# Reading a helical interface through its edits

The target is an HTH merR-type domain-containing protein from Methyloceanibacter: MLIGKLAAETGIHIETIRYYERVGLLASPPRTRGRHRVYDEHHSQRLTFIRRSRELGFSLDDIRTLLDLSDRKQDCAARKVTLRHLDDVRGKIASLKRLEKALENMTEACTPGDQKSCPIFDALSGRG

The binder is an 87-residue minibinder, which begins as: SEVEELERAEREFLRIMNDLFDLLEEKAERTGSDGSALRRLVVVSFQGAERIDQRIQAAKLGLPDDPREEVERILRRARELARELRQ

Folding the sequences together gives this model.
């Protein structure tokens, strides 16, 4: 298939596919008699892997590592990369929970119907 | 949205990088160079792509960051390099 069909099938823009080829994330395809690059199902599967991995929040460096491990059939090592990413995601969730708690504490410091000043505005304005 | 802006910037960065690869490949063919500049571009462009992707992921999670300024710096440097190589 030509690059236009590959882009349509995978949902990946042509410039991104060409870049992945040049940096070695995607193998360079042979050319046809018309000098066009011809991609096959292996190219499509690799691009889909990259797209799905990015959708899960894997870094480009992790994706390169996962592709290398997949090429070498190192499933146990790929599991370790995924578990590290899961731990990373859990850390970000914990950070968001701390932010949530801080905002709750600020709103709880304001008593509805009380005409005294609300400390939220003092804290945010820097007049406190 | 901020994610959409960052994704557009990523595509522009990659388009510029692809143009630079075209220029260096053409120059290497004309001059018979050993391709060391092309290999260096692979490393530098991947570092830039990784930084932009990190900003996209942070924006998707709503983490505090100023990704627009960092991405604009990366794009500015890429445009400057493109101008230099066309001379």
């Amino acid at each position: 298939m030509l690059i236009g069909k590959l882009a349509a099938e995978t949902g990946i823009h042509i410039e991104t596919i060409r870049y992945y080829e040049r940096v070695g994330l995607l193998a360079s395809p042979p050319r046809t008699r018309g000098r066009h690059r011809v991609y096959d199902e292996h190219h499509s599967q690799r691009l889909t892997f990259i797209r799905r991995s990015r959708e899960l929040g894997f870094s480009l460096d992790d994706i390169r590592t996962l592709l290398d491990l997949s090429d070498r059939k190192q499933d146990c090592a790929a599991r370790k990369v995924t578990l590290r990413h899961l731990d990373d995601v859990r850390g970000k969730i914990a950070s968001l929970k701390r932010l949530e708690k801080a905002l709750e504490n600020m709103t709880e410091a304001c008593t509805p119907g009380d005409q005294k000043s609300c400390p939220i505005f003092d804290a945010l304005s820097g007049r406190g | 949205s901020e994610v959409e802006e960052l994704e557009r910037a990523e595509r522009e960065f990659l388009r510029i990088m692809n143009d630079l690869f075209d220029l260096l490949e053409e120059k290497a063919e004309r001059t018979g160079s050993d391709g060391s500049a092309l290999r260096r571009l692979v490393v530098v462009s991947f570092q830039g792509a990784e930084r932009i992707d990190q900003r996209i992921q942070a924006a998707k999670l709503g983490l505090p960051d100023d990704p627009r300024e960092e991405v604009e710096r990366i794009l500015r440097r890429a445009r400057e390099l493109a101008r230099e190589l066309r001379q």

Every structure and every outcome below is computed, not measured in a laboratory, so each ranking is a prediction about binding.

## 1. E10K, L14A and L61Y

What happens when helix 1 takes E10K and L14A while helix 2 takes L61Y? The mutant scores far below the incumbent, here the starting design, which stays. In the incumbent, Glu10 forms a salt bridge with the target's Arg54, Leu14 nestles against the target's Thr16 and Tyr19, and Leu61 rests on its Lys92. The mutant's modelled pose is too uncertain to show what replaces them. Lys10 would probably repel Arg54, but the three edits cannot be separated.

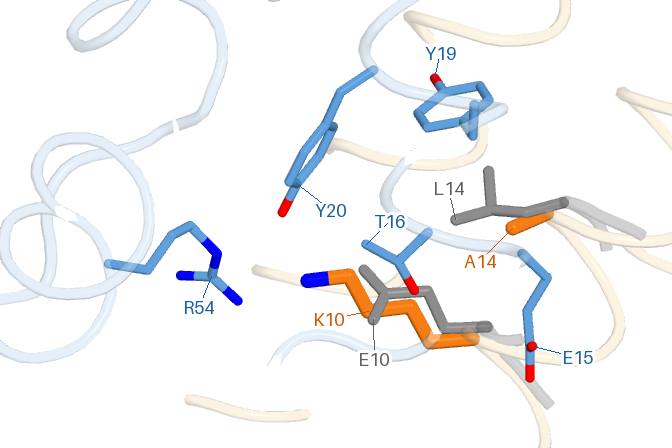
Close-up of L14A and E10K, with the old side chains gray, the new ones orange and target residues including Thr16, Tyr19 and Arg54 blue. Only one of the repeated predictions is pictured each time, with dashes for its possible hydrogen bonds; the description keeps to bonds found in a majority of the models.

## 2. E10D

Can a shorter acid do the work of Glu10 on helix 1? By the score, this mutant is inferior, and the incumbent keeps its glutamate. Glu10 pairs with the target's Arg54; the model of Asp10 is not reliable enough to say whether that pairing survives. Since the charge is unchanged, the likeliest problem is reach: aspartate is one carbon shorter.

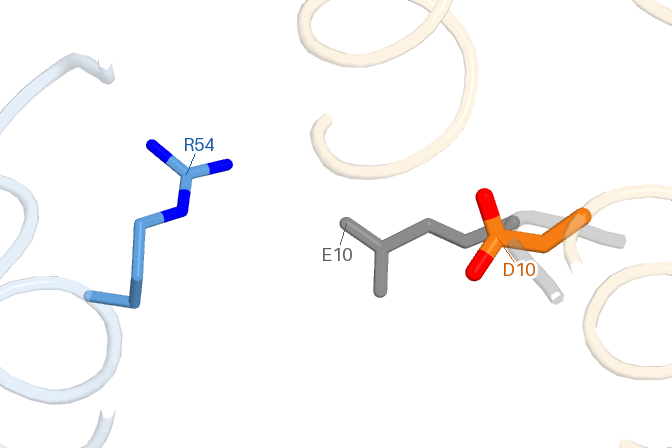
Close-up of E10D beside the target's Arg54.

## 3. L63F

Does the loop after helix 2 care whether it carries leucine or phenylalanine, as in L63F? Hardly: the mutant scores level with the incumbent, which is retained. Leu63 sits against the target's Lys92 and Leu96, and Phe63 does the same. Elsewhere, the binder's Phe46 and Glu50 pick up contacts with the target's Leu25 and Ser59, while Asp22 loses a salt bridge with Arg18. The likely reading is that either greasy side chain suits this spot.

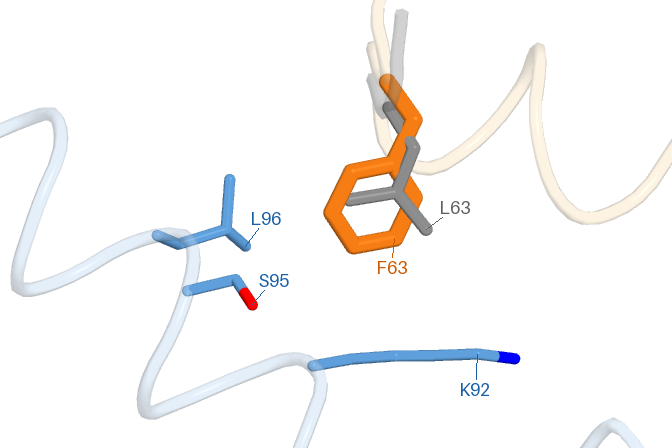
Close-up of L63F with the target's Lys92, Ser95 and Leu96.

## 4. E25P, E50R and D53K

How does the design respond to E25P on helix 1 together with E50R and D53K on helix 2? Binding is predicted to weaken greatly, so none of the three is carried forward. All three original residues are acids in use: Glu25 forms a salt bridge with the target's Arg22, Glu50 hydrogen-bonds to the backbone of Leu60 and Asp61, and Asp53 pairs with Arg54 and touches Leu60. The new contacts cannot be read with confidence. Losing acids that pair with target arginines probably hurts, though the share of each edit is unknown.

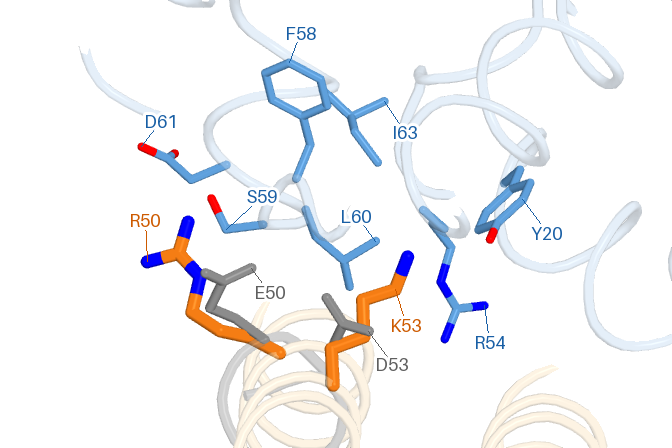
Close-up of E50R and D53K, laid onto the earlier design's pose, with target residues including Arg54, Leu60 and Asp61.

## 5. E10M, E50P and L61M

What if E10M on helix 1 joins E50P and L61M on helix 2? The result is far inferior by the score, and the incumbent remains. Its Glu10 salt bridge with the target's Arg54, its Glu50 hydrogen bonds to the backbone of Leu60 and Asp61, and its Leu61 contact with Lys92 have no dependable counterparts in the mutant's model. Methionine cannot form a salt bridge, which could contribute, but the group hides which edit matters.

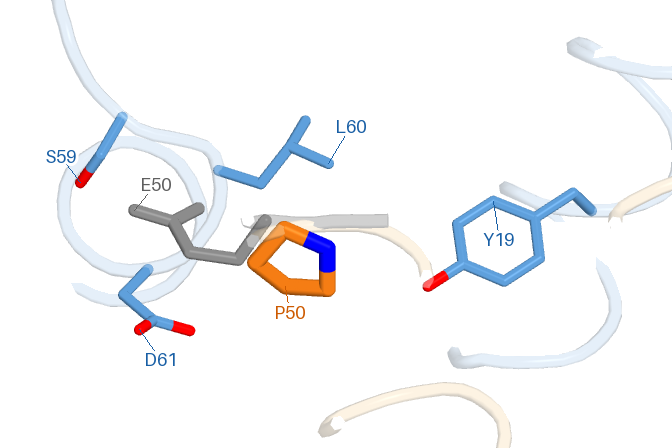
Close-up of E50P with the target's Tyr19, Ser59, Leu60 and Asp61.

## 6. L14W

Is there room for a much larger side chain at position 14 of helix 1, as L14W would require? The mutant scores far below the incumbent, so leucine stays. Leu14 lies against the target's Thr16 and Tyr19, whereas Trp14 yields no trustworthy picture of its surroundings. As this is a single edit, the loss belongs to it, and sheer bulk is a plausible cause.

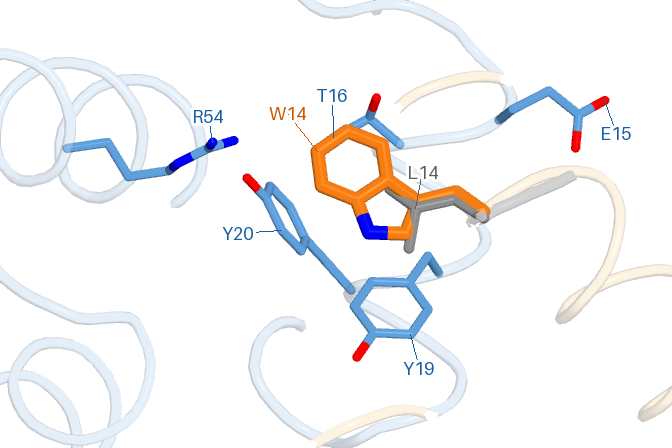
Close-up of L14W with target residues including Thr16, Tyr19 and Arg54.

## 7. N18D

What does a change from amide to acid do in the middle of helix 1, with N18D? It is predicted to weaken binding severely, and the incumbent holds. Asn18's side chain hydrogen-bonds to the target's backbone at Glu15 and Tyr19 and packs against Arg18 and Tyr19, while its own backbone bonds to Arg22. None of this can be traced reliably in the mutant. The two side chains are nearly the same size, so the new charge, close to Glu15, is the likelier culprit.

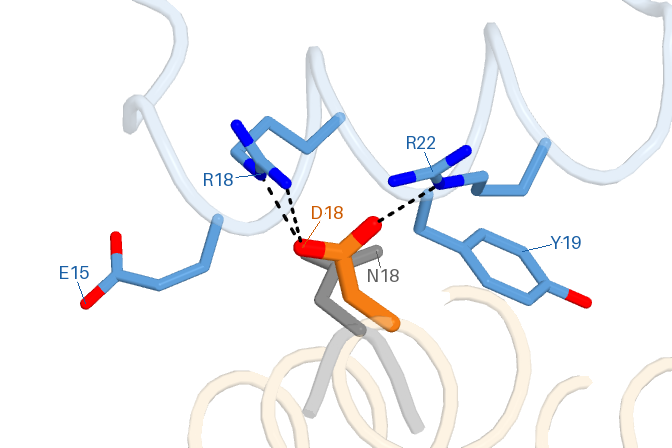
Close-up of N18D with the target's Glu15, Arg18, Tyr19 and Arg22.

## 8. R11W, L14D and E25D

Could helix 1 absorb three edits together, R11W, L14D and E25D? By the score the mutant is far inferior, and the incumbent is untouched. There, Arg11 leans on the target's His13 and Glu15, Leu14 on Thr16 and Tyr19, and Glu25 forms a salt bridge with Arg22. The mutant's pose is too doubtful to compare. Asp14 would put a charge where a greasy side chain had packed, a probable cost, but no edit can be singled out.

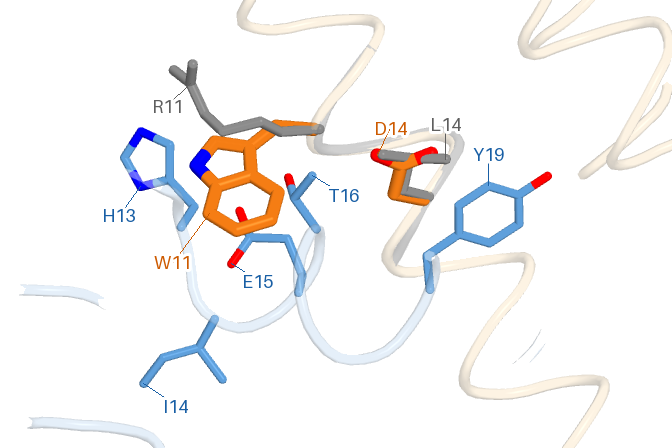
Close-up of L14D and R11W, laid onto the earlier design's pose, with target residues including His13, Glu15, Thr16 and Tyr19.

## 9. L61W

What does a large aromatic do near the end of helix 2, as in L61W? This mutant is superior by the score and becomes the incumbent, so Trp61 is carried forward. Leu61 rests on the target's Lys92; Trp61 leaves it and only brushes Glu55. Nearby, the binder's Gln57 gains a hydrogen bond to the backbone of Arg54, while Glu50 loses one to the backbone of Asp61. These modest exchanges do not clearly account for the gain.

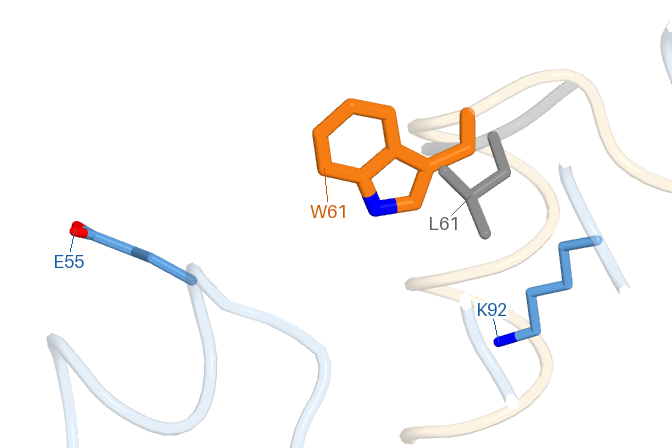
Close-up of L61W with the target's Glu55 and Lys92.

## 10. S45M

Should the small, polar Ser45 on helix 2 give way to a longer, greasy residue through S45M? The mutant scores far below the incumbent, so serine stays. Ser45 hydrogen-bonds to the target's Tyr19 through both side chain and backbone, and packs against it too. Met45 keeps the packing and adds Arg22, but both hydrogen bonds vanish, and the binder's Met17, Asn18 and Phe21 lose their packing with Tyr19. Methionine probably fails because it is larger and its side chain cannot replace the polar contact.

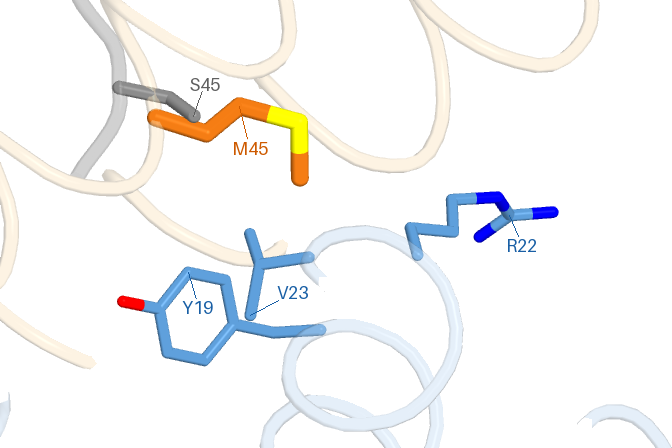
Close-up of S45M with the target's Tyr19, Arg22 and Val23.

## 11. A49K

Can helix 2 take a long, positive side chain at position 49, by A49K? Binding is predicted to weaken, and alanine is kept. Ala49 touches the target's Tyr19; Lys49 reaches both Tyr19 and Leu60, but brings its positive charge near Arg54. Around it, Arg54 exchanges its salt bridge with the binder's Glu10 for one with Glu50, and Met17 leaves Tyr19. Repulsion between like charges is a reasonable explanation, since packing at the site itself increases.

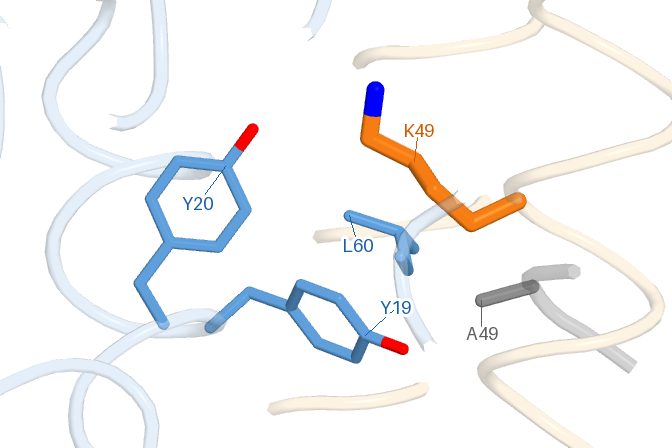
Close-up of A49K with the target's Tyr19, Tyr20 and Leu60.

## 12. L14Y, V71W and L85V

How does the incumbent fare with L14Y on helix 1 and V71W and L85V on helix 3? The trio scores below it and is set aside. Tyr14 meets the target's Thr16 and Tyr19 just as Leu14 does. Trp71 trades Val71's contact with Arg98 for one with Leu99, and Val85 loses a faint touch on Pro119. Glu50 even gains a hydrogen bond to the backbone of Asp61. The contacts leave the loss unexplained.

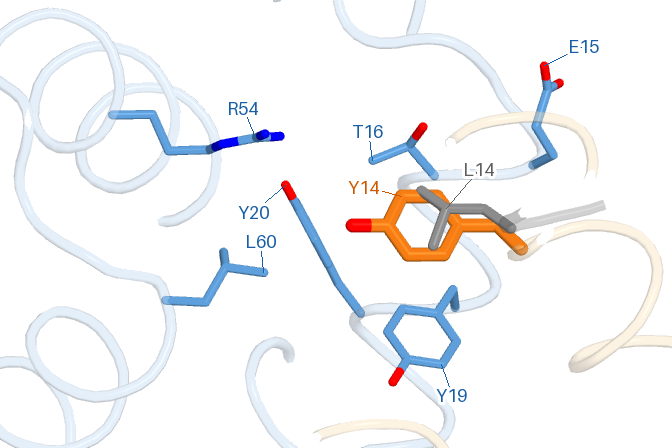
Close-up of L14Y with target residues including Thr16, Tyr19 and Arg54.

## 13. N18D, F21V and P67E

What follows from N18D and F21V on helix 1 plus P67E on helix 3? The mutant is far inferior by the score, and the incumbent stands. Its Asn18 hydrogen-bonds to the target's backbone at Glu15 and packs against Arg18 and Tyr19; Phe21 covers Tyr19 and Arg22; Pro67 lightly meets Ser95. The mutant gives no firm view of these sites. Valine is smaller than phenylalanine and probably fills less space, but the blame cannot be divided.

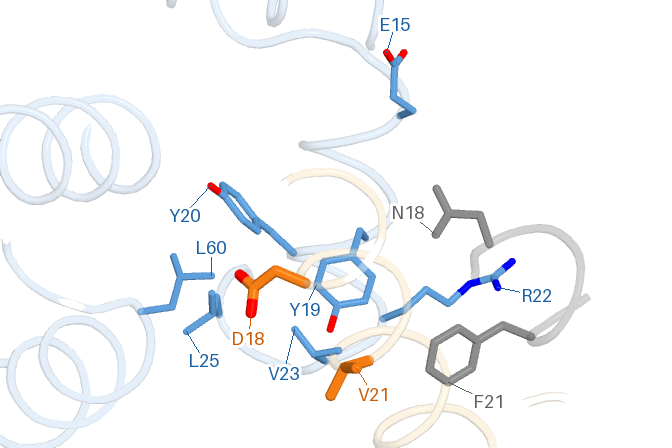
Close-up of N18D and F21V, laid onto the earlier design's pose, with target residues including Glu15, Tyr19 and Arg22.

## 14. S45A

If Ser45 on helix 2 loses only its hydroxyl, through S45A, does it matter? It does: the mutant scores below the incumbent, and serine is retained. Ala45 keeps the backbone hydrogen bond to the target's Tyr19 but gives up the side chain's bond and packing. The binder's Met17, Asn18 and Phe21 also lose their packing with Tyr19. The missing polar group is the likely root, as alanine is otherwise similar in size.

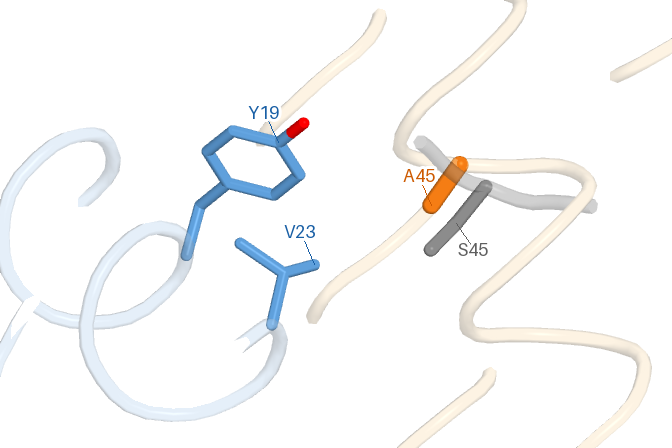
Close-up of S45A with the target's Tyr19 and Val23.

## 15. L14H

What if position 14 on helix 1 becomes both polar and aromatic, with L14H? Binding is predicted to strengthen, and the mutant takes over as the incumbent, carrying His14 alongside Trp61. Leu14 packs against the target's Thr16 and Tyr19. His14 keeps both contacts and adds a hydrogen bond to Thr16, which a leucine side chain cannot make; that addition is the probable source of the gain.

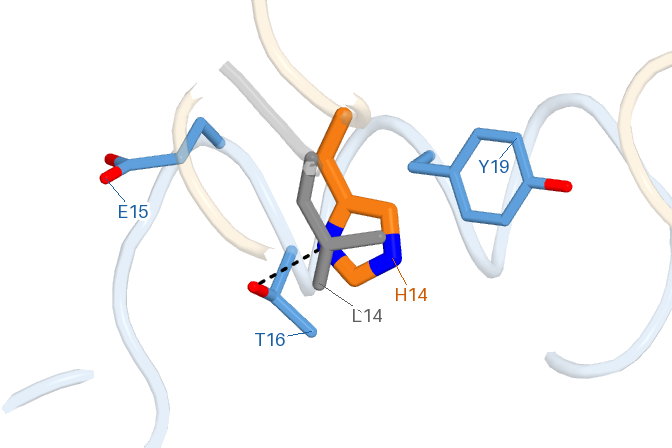
Close-up of L14H with the target's Glu15, Thr16 and Tyr19.

## 16. V42K, Q57N and K60R

Do three edits on helix 2, V42K, Q57N and K60R, shift the balance? The mutant scores about even with the incumbent, which is kept. Val42 sits against the target's Val23, whereas Lys42 just grazes Arg22. Asn57 loses Gln57's hydrogen bond to the backbone of Arg54, perhaps because it is shorter. Arg60 makes only faint contact with Arg54 and Glu55, where Lys60 has nothing steady. Any individual effects may cancel.

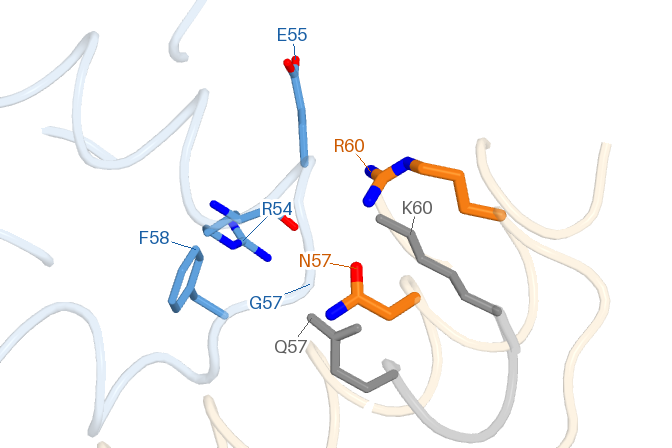
Close-up of Q57N and K60R with the target's Arg54, Glu55, Gly57 and Phe58.

## 17. E10D

Now that Trp61 and His14 are in place, does E10D on helix 1 behave differently? The mutant scores far below this incumbent, and Glu10 stays. Here the model is clear enough to show Asp10 still forming the salt bridge with the target's Arg54, but the binder's whole pose shifts. A shorter acid may have to draw the binder out of place to reach the arginine.

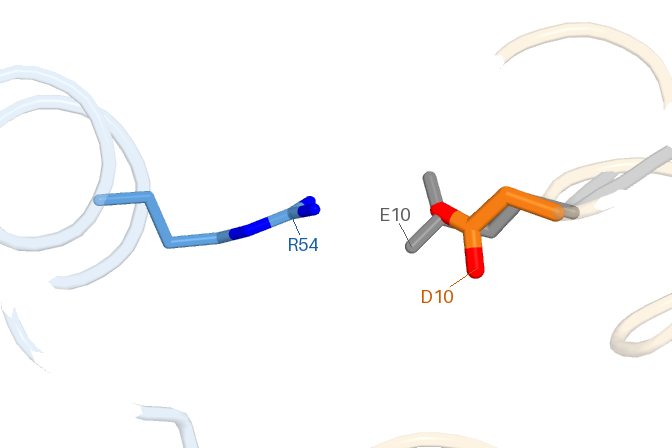
Close-up of E10D beside the target's Arg54.

## 18. V42K, D53A and L85I

What do V42K and D53A on helix 2 do in company with L85I on helix 3? Together they are superior by the score, and all three join His14 and Trp61 in the new incumbent. Lys42 swaps Val42's contact with the target's Val23 for packing against Arg22 and a hydrogen bond to its backbone, despite the like charges. Ala53 gives up Asp53's salt bridge with Arg54 but still touches Leu60. Position 85 has no steady contact either way. Arg11 also gains a hydrogen bond to His13, while Gln57 loses its bond to the backbone of Arg54. Lys42's new bond may help, but the gain belongs to the group.

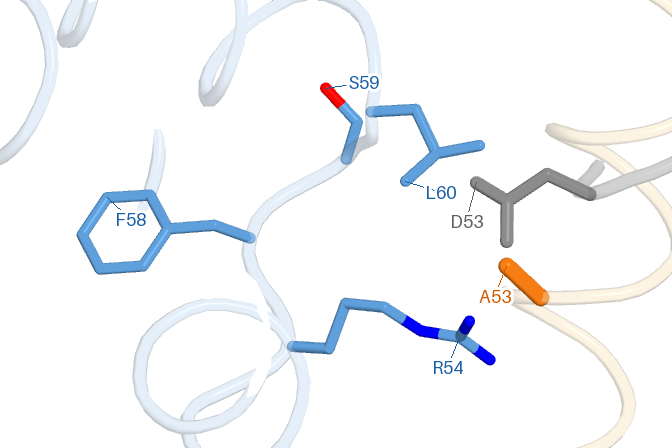
Close-up of D53A with the target's Arg54, Phe58, Ser59 and Leu60.

## 19. S45A

With Lys42 and Ala53 now beside it on helix 2, can Ser45 be spared, as S45A asks? The mutant is predicted to bind far more weakly, and the incumbent keeps Ser45. As before, Ala45 holds the backbone hydrogen bond to the target's Tyr19 and loses the side chain's bond and packing. This time the pose also shifts: Phe21 leaves Tyr19, and Lys42 loses its hydrogen bond to the backbone of Arg22. The lost hydroxyl again looks like the probable trigger.

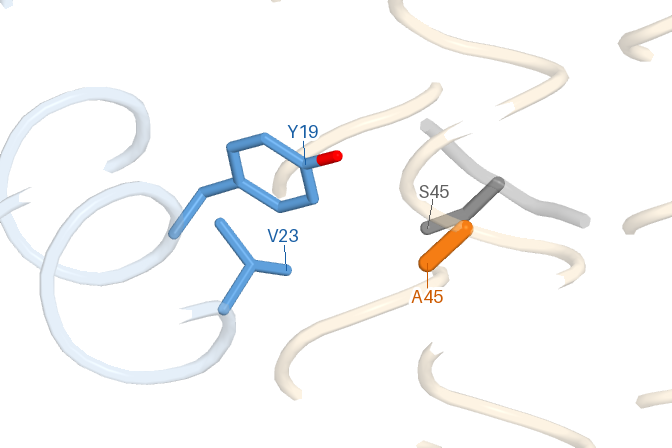
Close-up of S45A with the target's Tyr19 and Val23.

## The overall best

The best design is the mutant with V42K, D53A and L85I added to L61W and L14H. It scores far above the starting design, and its sequence is: SEVEELERAEREFHRIMNDLFDLLEEKAERTGSDGSALRRLKVVSFQGAERIAQRIQAAKWGLPDDPREEVERILRRARELAREIRQ

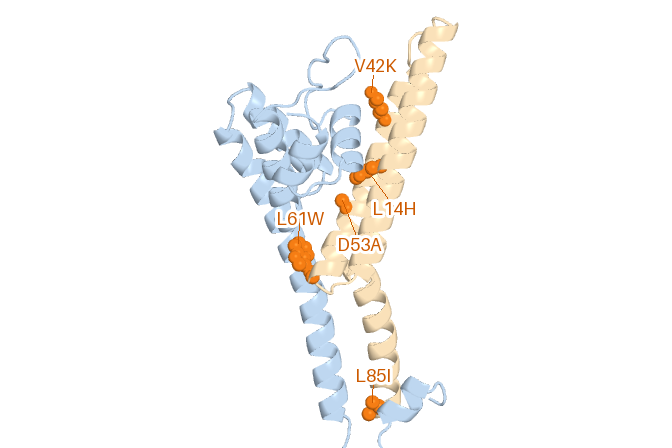
The whole final complex, with the target pale blue, the binder pale orange and the side chains that differ from the start shown as orange spheres.

## What this target wants from a binder

The predictions favor a binder that gathers around the target's Tyr19 and answers its arginines with well-placed acids. On helix 1, position 10 wants glutamate for Arg54; aspartate loses in both settings, even when the salt bridge survives. Asp22 and Glu25 both pair with the target's Arg22 and look worth keeping, though Asp22 is never edited and Glu25 changes only within losing groups. Position 14 wants a mid-sized side chain that can pack and hydrogen-bond: histidine gains alone, tryptophan fails alone, and tyrosine, alanine and aspartate appear only in losing groups. Position 18 wants a neutral asparagine, not aspartate.

On helix 2, Ser45 needs its small size and its hydroxyl, since alanine and methionine both lose. Position 49 favors small alanine over lysine, which sits too near Arg54. Phe46, never edited, packs into a greasy patch that includes Val23, Leu25 and Leu60. Tryptophan at 61 helps alone, and in the final model it lies against Leu56 and Gly57. Lysine at 42 and alanine at 53 are acceptable together, though their separate value is unproven. In the loop that follows, position 63 tolerates leucine or phenylalanine.

On helix 3, Arg68 and Glu72 form salt bridges with the target's Asp88 and Arg98; neither has been tested by an edit. Above all, the predictions advise against adding positive charge near Arg54, shortening Glu10, putting a negative charge at position 18, or stripping the hydroxyl from Ser45.